# Mutating a minibinder against a YopX domain protein

The target was a YopX protein domain-containing protein from the Parcubacteria group.

Target sequence: MKTIRTKSTKKGRDVSIVGEPINFRGIIYAPVNEQGVIFLFSKVHDDLGIKIEGIQQAYPDARGRRFNGRGWVEERIEFEYKASDFQTHGHDIEKCDIIVCWINDWQDCPIEVIELKNIIKEISK

Starting binder: NNNGGASPEQVERQLRIRRRLRREFLPRVQRLLRKAEAKVAAGKDSAKVQRFIRRYRRKIREVLAD

A model of the two together, with the target as the first chain:
């Protein structure tokens, strides 16, 4: 059955654009921007084994800890709608450990990318 | 693995997800390491290239430490 998607392109009015239906843990529609990615991440960070220590406005967006089998390793996290937006924003790759995104469109990304589109499918198995 | 009191089912899910992320990331970082090492062998070494080599080697060690 095809999912139905509501899309608005009218400018200058209080309208919204929604993503594909995902119906995941109280979130009806997929992210359409970085803020949506952050919110979805809040629903899955425990499944990823990542503890969040801080969120900030400055780059990188978040500081977390992830267990590696021996201890909890600090991870500097940046949120993007698409992984390639990291390059467009001119972020310094040496200051980030993980990109969390909805869509990973960056094949040779030099740091770890967590694609939430795939993660929610893995959780739902 | 101790995840601060997570249920056995949650721990197993976390491990499955981590193993999948490892399978996706490890080949890429290994490829990037080989590419950086090739730059050194070709005389295109720099402080930046050396910082990335150290970072990739560290990340590979962390991933394989499971």
């Amino acid at each position: 059955m095809k999912t139905i998607r509501t899309k608005s392109t009218k400018k200058g009015r209080d309208v919204s654009i929604v993503g594909e239906p995902i119906n995941f843990r109280g979130i009806i529609y997929a992210p359409v921007n970085e803020q949506g990615v952050i919110f979805l991440f809040s629903k899955v960070h425990d499944d990823l084994g990542i503890k969040i220590e801080g969120i900030q406005q400055a780059y990188p967006d978040a500081r977390g800890r992830r267990f590696n089998g021996r201890g909890w390793v600090e991870e500097r996290i940046e949120f993007e709608y698409k992984a390639s937006d990291f390059q467009t924003h001119g972020h310094d790759i040496e200051k980030c450990d993980i990109i969390v995104c909805w869509i990973n469109d960056w094949q040779d990304c030099p740091i770890e990318v967590i694609e939430l589109k795939n993660i929610i499918k893995e959780i739902s198995k | 693995n101790n995840n601060g009191g997570a249920s056995p089912e949650q721990v197993e899910r976390q491990l499955r997800i981590r193993r999948r992320l490892r399978r996706e990331f490890l080949p890429r970082v290994q490829r990037l390491l080989r590419k950086a090492e090739a730059k050194v062998a070709a005389g295109k070494d720099s402080a930046k290239v050396q910082r990335f080599i150290r970072r990739y080697r560290r990340k590979i060690r962390e991933v394989l430490a499971d």

Every structure and binding effect described here was predicted by computer rather than measured.

## Step 1: Asn2 to Gln, Leu21 to His

This pair of mutations was predicted to be deleterious. Leu21, in the binder's first helix, had rested against the target's Ile114, whereas histidine hydrogen-bonded to its Glu112, possibly a poor trade for a hydrophobic contact. Gln2 found no lasting partner. The starting design remained the template, the best design so far.

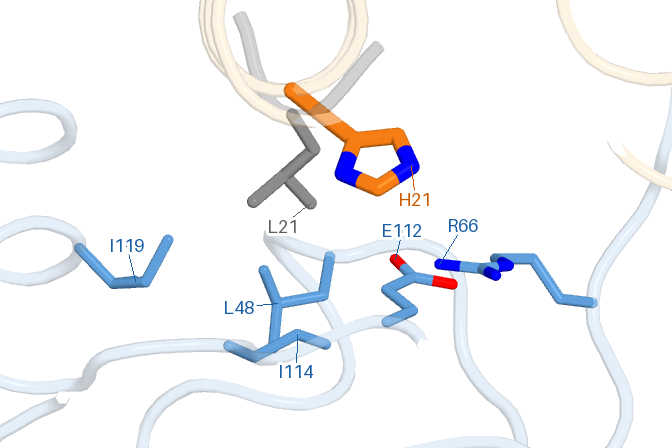
Leu21 to His near target Glu112 and Ile114, with the old side chain gray, the new one orange and target residues blue. Dashes in these pictures mark polar contacts in a single prediction; the description keeps to bonds found in a majority of the models.

## Step 2: Phe25 to Leu, Arg31 to Glu

Predicted affinity fell. Phe25 had covered the target's Ile111 and Glu112, but the smaller leucine reached only Glu112. Further along the first helix, reversing the charge at position 31 removed a salt bridge to target Asp108. Either loss could have been responsible.

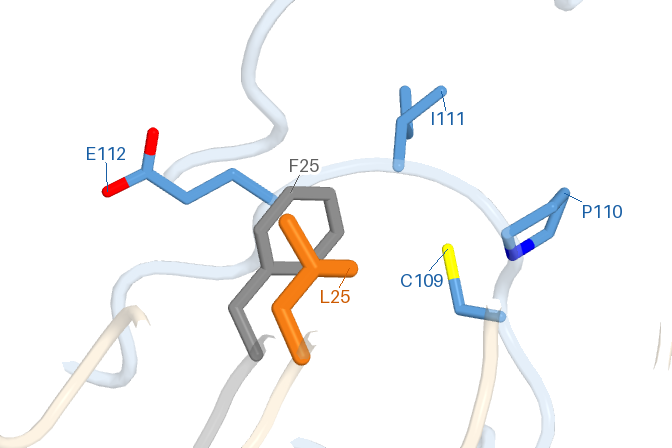
Phe25 to Leu beside target Ile111 and Glu112.

## Step 3: Phe25 to Tyr, Val29 to Leu, Phe52 to Trp

Predicted affinity rose, and this design became the template. Tyr25 preserved the ring's packing against target Ile111 and Glu112. Leu29 made no lasting contact, and Trp52, in the second helix, gave up phenylalanine's contacts with target Ile93 and Glu94. Elsewhere, hydrogen bonds were both gained and lost, so the contacts did not clearly explain the improvement.

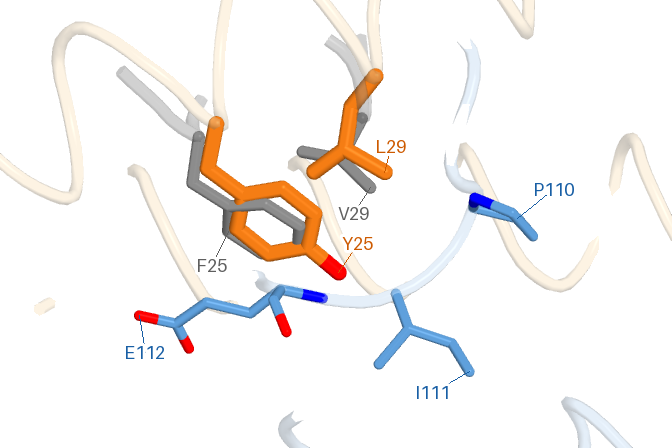
Phe25 to Tyr and Val29 to Leu near target Pro110, Ile111 and Glu112.

## Step 4: Arg13 to His, Leu32 to Ile, Ala65 to Leu

These mutations lowered predicted affinity. The binder's Arg13 had formed a salt bridge with target Asp47. Histidine, usually uncharged, offered a hydrogen bond instead, perhaps a weaker match for the acid. Ile32 kept leucine's contacts, and position 65 had hardly been involved.

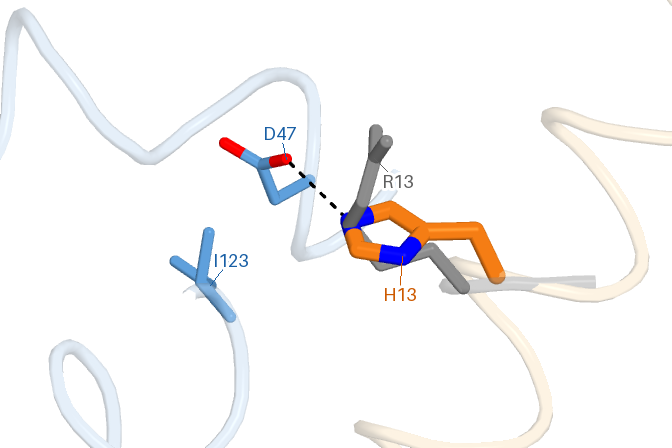
Arg13 to His with target Asp47 and Ile123.

## Step 5: Leu21 to Asp, Arg28 to Asn, Arg31 to Tyr

The trio was predicted to be strongly deleterious, and the binder could no longer be placed reliably. In the template, Leu21 had touched target Ile114, Arg28 had bonded to the target backbone at Cys109 and Ile111, and Arg31 had paired with target Asp108. Removing two positive charges and adding a negative one probably suited this acidic stretch badly.

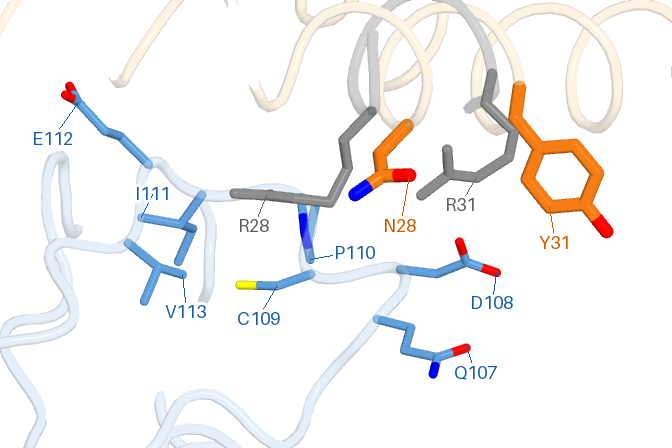
Arg28 to Asn and Arg31 to Tyr, laid onto the template's pose, beside target Gln107 through Val113.

## Step 6: Asn3 to Gly, Ile17 to Thr, Tyr56 to Arg

Predicted affinity dropped sharply, leaving no trustworthy binding arrangement. Ile17 had nestled against the target's Asp47, Glu122 and Ile123, while the binder's Asn3 and Tyr56 only grazed the surface. A smaller, more polar threonine may have filled that space poorly, though its effect was not isolated.

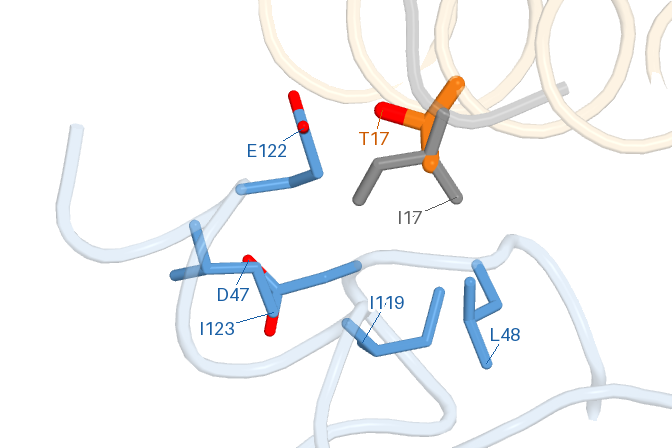
Ile17 to Thr among target Asp47, Glu122 and Ile123.

## Step 7: Lys35 to Glu, Arg55 to Tyr

This pair was predicted to be beneficial, and both mutations entered the template. Tyr55 kept arginine's hydrogen bond to the backbone of target Pro110 and added packing against that proline, Ile93 and Glu94. The binder's Tyr25 also reached the proline. Glu35, however, turned a salt bridge with target Asp108 into a meeting of like charges. The added aromatic packing plausibly outweighed that cost.

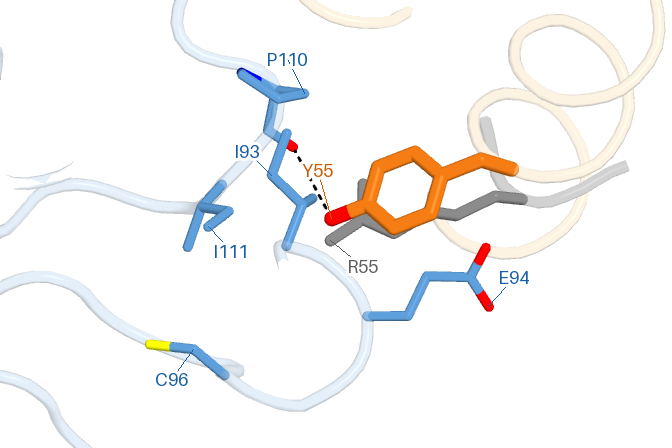
Arg55 to Tyr beside target Ile93, Glu94 and Pro110.

## Step 8: Gly4 to Tyr, Tyr25 to His, Arg28 to Met

Modelled affinity declined. Met28 lay against the target but could not donate arginine's hydrogen bonds to its Cys109 and Ile111 backbone. His25 retained tyrosine's hydrogen bonds while losing its packing on target Pro110. New contacts from Tyr4 to target Lys51 and Trp72 apparently did not compensate.

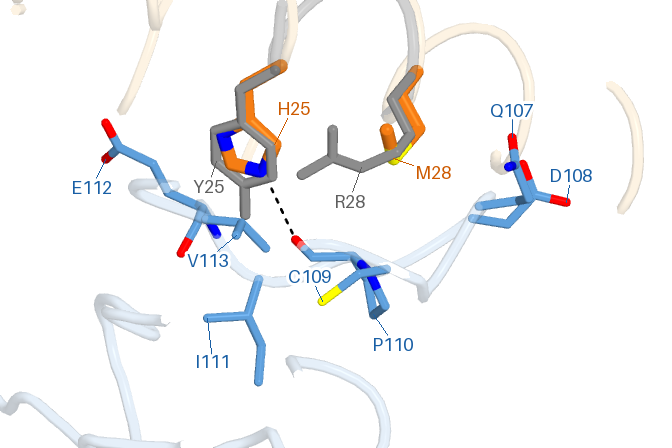
Tyr25 to His and Arg28 to Met along target Gln107 through Val113.

## Step 9: Gln14 to Arg, Arg18 to Tyr, Tyr25 to Phe

The predicted effect was neutral, so the template stayed. Arg14 still bonded to the backbone of target Asp46, and Tyr18 added contact with target Arg66. Phe25 lost tyrosine's hydrogen bonds but kept its packing, suggesting that the ring mattered more than the hydroxyl, unless the other mutations masked a loss.

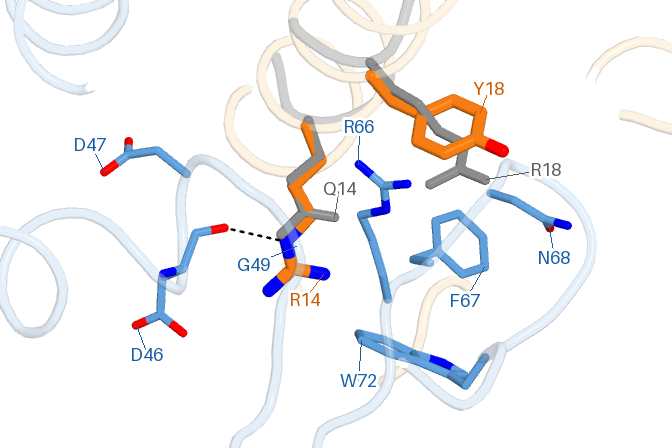
Gln14 to Arg and Arg18 to Tyr near target Asp46, Arg66 and Asn68.

## Step 10: Ile17 to Thr, Glu24 to Met, Tyr56 to Arg

Predicted affinity fell steeply, and no reliable complex emerged. Ile17 had leaned on target Asp47, while the other two positions were marginal. Thr17 and Arg56 had also appeared together in step 6, casting suspicion on one or both.

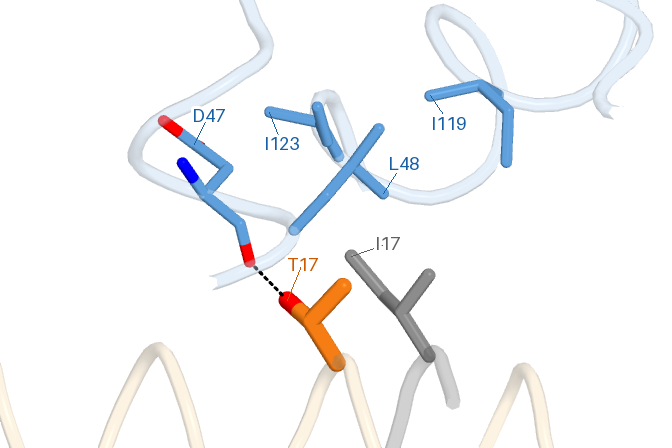
Ile17 to Thr near target Asp47, Leu48 and Ile119.

## Step 11: Val11 to Leu, Glu24 to Lys, Arg28 to Gln

Together these were predicted to be highly deleterious. The shorter, neutral Gln28 held the target backbone at Cys109 but let go of Ile111, and the binder's Tyr55 lost contact with target Ile93 and Glu94. Leu11 and Lys24 scarcely met the target, making position 28 the likeliest cause.

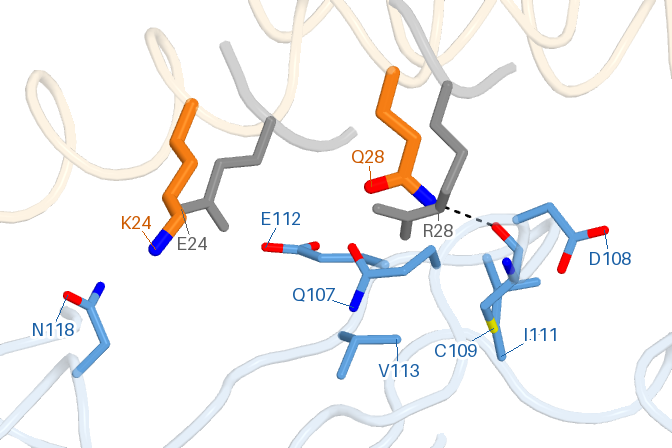
Arg28 to Gln and Glu24 to Lys with target Cys109, Ile111 and Asn118.

## Step 12: Arg28 to Lys, Trp52 to Phe

Predicted affinity held steady, and the template was retained. Lys28 bonded to the target backbone at both Cys109 and Ile111, so a long, positively charged donor seemed sufficient there. Phe52 still touched target Ile93, though no longer Pro110.

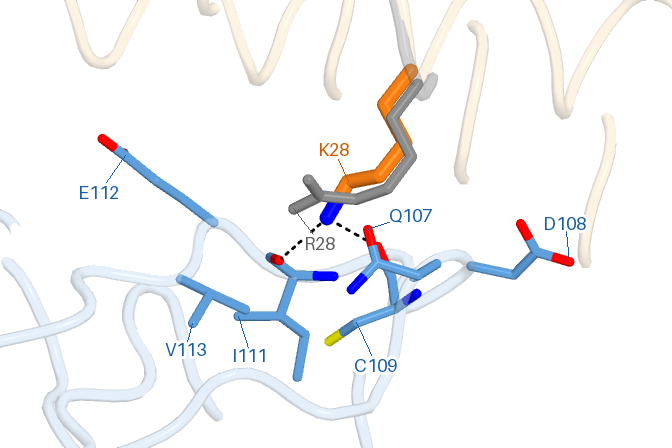
Arg28 to Lys beside target Cys109 and Ile111.

## Step 13: Glu12 to Ala, Arg18 to His, Asp66 to Gln

This combination was predicted to be neutral and was not carried forward. His18 kept arginine's contact with target Asn68 and added one with target Arg66. The binder's position 12 had no stable partner before or after, and its last residue only skimmed the surface.

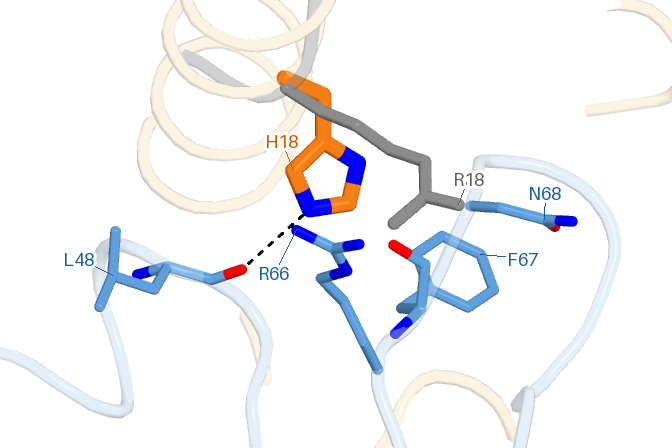
Arg18 to His near target Arg66 and Asn68.

## Step 14: Asn2 to Gln, Leu29 to Lys

A large fall in predicted affinity followed. Gln2 reached target Phe67, and Lys29 made new hydrogen bonds to the target backbone at Cys109 and Ile111. Yet the binder's Tyr25 lost its hold on target Pro110 and Ile111. The lysine may have intruded on a loop that its neighbours already fitted well.

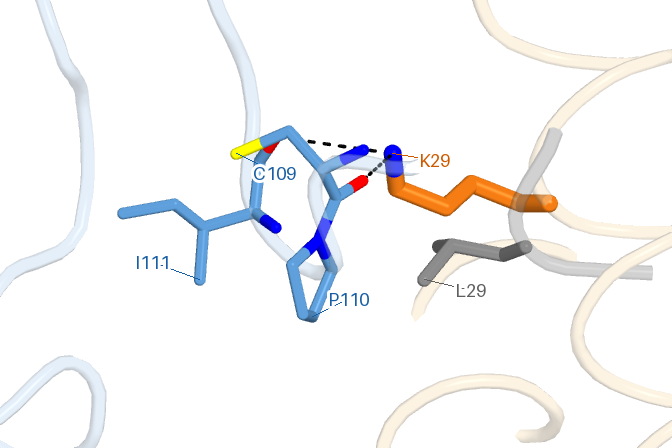
Leu29 to Lys beside target Cys109, Pro110 and Ile111.

## Step 15: Ile17 to Leu, Arg28 to Met, Leu29 to Val

These mutations were predicted to be severely deleterious. Leu17 touched more of the target than isoleucine had, while Val29 lost a faint contact with target Pro110. As in step 8, Met28 gave up the hydrogen bonds to target Cys109 and Ile111, suggesting again that nonpolar packing could not replace them.

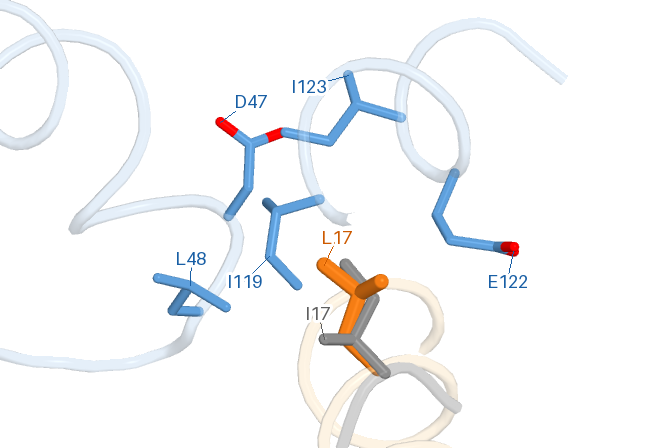
Ile17 to Leu among target Asp47, Leu48 and Glu122.

## Step 16: Arg28 to Trp, Tyr56 to His, Arg58 to Leu

Computed affinity fell far below the template's. Trp28 bonded to the backbone of target Cys109 but not Ile111, and the binder's Leu21 parted from target Ile114, perhaps because the bulky ring disturbed the fit. His56 gained a hydrogen bond to target Pro110, while Leu58 had no stable partner.

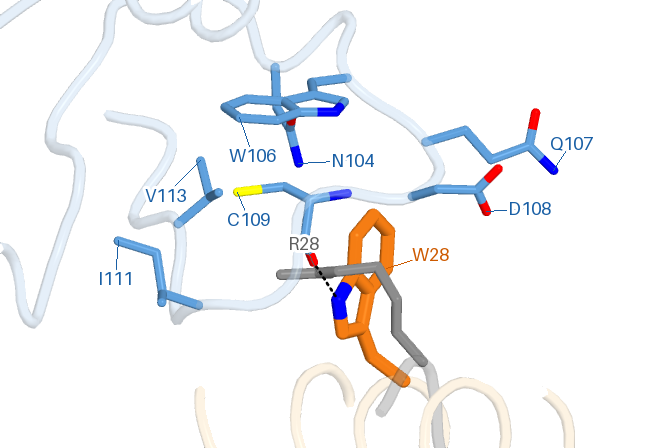
Arg28 to Trp near target Gln107, Cys109 and Ile111.

## Step 17: Gly4 to Pro, Glu12 to Ala, Arg18 to His

Predicted affinity rose, and all three joined the template. His18 again met target Arg66 and Asn68, and Ala12 made no stable contact. Pro4 only brushed target Lys51, but the binder's Asn2 and Asn3 now engaged target Trp72, and its Leu15 reached target Phe67. Proline may have stiffened the binder's opening loop. Step 13 shared the other two mutations but also changed residue 66, so proline's role remained an inference.

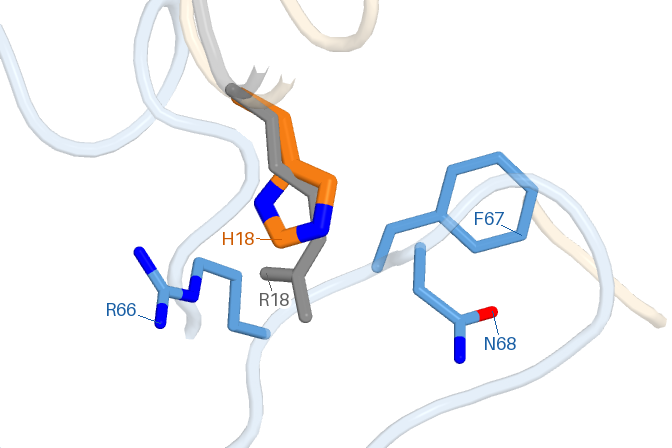
Arg18 to His with target Arg66, Phe67 and Asn68.

## Step 18: Arg16 to Lys, Tyr25 to Leu, Ala65 to Asp

The predicted effect was deleterious. Leu25 lost tyrosine's hydrogen bonds and its packing on target Pro110, echoing the reduced reach of leucine in step 2. Lys16 also dropped a salt bridge with target Glu122, and Asp65 a backbone hydrogen bond to target Arg70, so any of the three could have contributed.

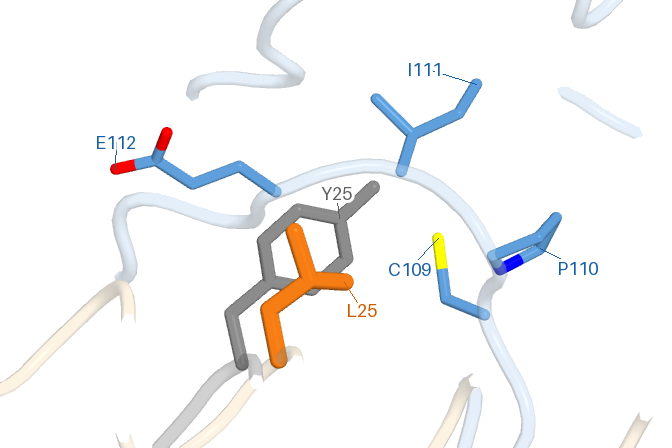
Tyr25 to Leu beside target Pro110, Ile111 and Glu112.

## Step 19: Leu15 to Arg, Arg16 to Pro, Leu29 to Gln

Predicted affinity went down, and the binder shifted on the target. Arg15 lost leucine's packing on target Phe67, Asn68 and Gly69. Pro16 removed the salt bridge to target Glu122 and, lacking a backbone amide hydrogen, may have distorted the first helix. A new hydrogen bond from Gln29 to target Pro110 was evidently not enough.

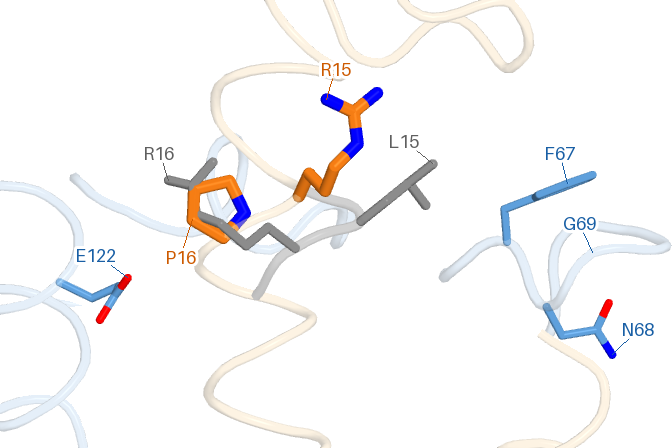
Leu15 to Arg and Arg16 to Pro near target Phe67, Asn68 and Glu122.

## The final design

The template from step 17 was the best overall, with predicted affinity far above the start. It carried Gly4 to Pro, Glu12 to Ala, Arg18 to His, Phe25 to Tyr, Val29 to Leu, Lys35 to Glu, Phe52 to Trp and Arg55 to Tyr.

Final sequence: NNNPGASPEQVARQLRIHRRLRREYLPRLQRLLREAEAKVAAGKDSAKVQRWIRYYRRKIREVLAD

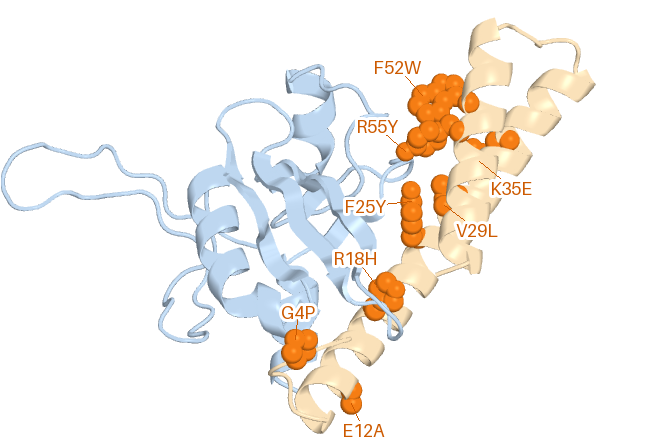
The final complex, with the target pale blue, the binder pale orange and side chains that differ from the start as orange spheres.

## What this target wants from a binder

The predictions favored a close fit around the target's Gln107 to Glu112 stretch. Binder position 28 did best with arginine or lysine, bonding to the target backbone at both Cys109 and Ile111, while Arg31 paired with target Asp108. Tyrosine or phenylalanine suited position 25, and Tyr55 added a ring against target Ile93 and Pro110.

Along the rest of the first helix, the favored designs kept hydrophobic Leu15, Ile17 and Leu21, with Arg13, Arg16 and Arg20 facing the target's acidic Asp47 and Glu122. A stiffer opening loop may have helped near target Trp72.

Because mutations came in groups, individual blame was uncertain. Still, the predictions disfavored designs with an uncharged residue at 28, leucine or histidine at 25, polar residues at 21 or 29, proline within the first helix, or Thr17 together with Arg56. New contacts seldom paid off when they came at the expense of those made by the binder's Tyr25 and Arg28.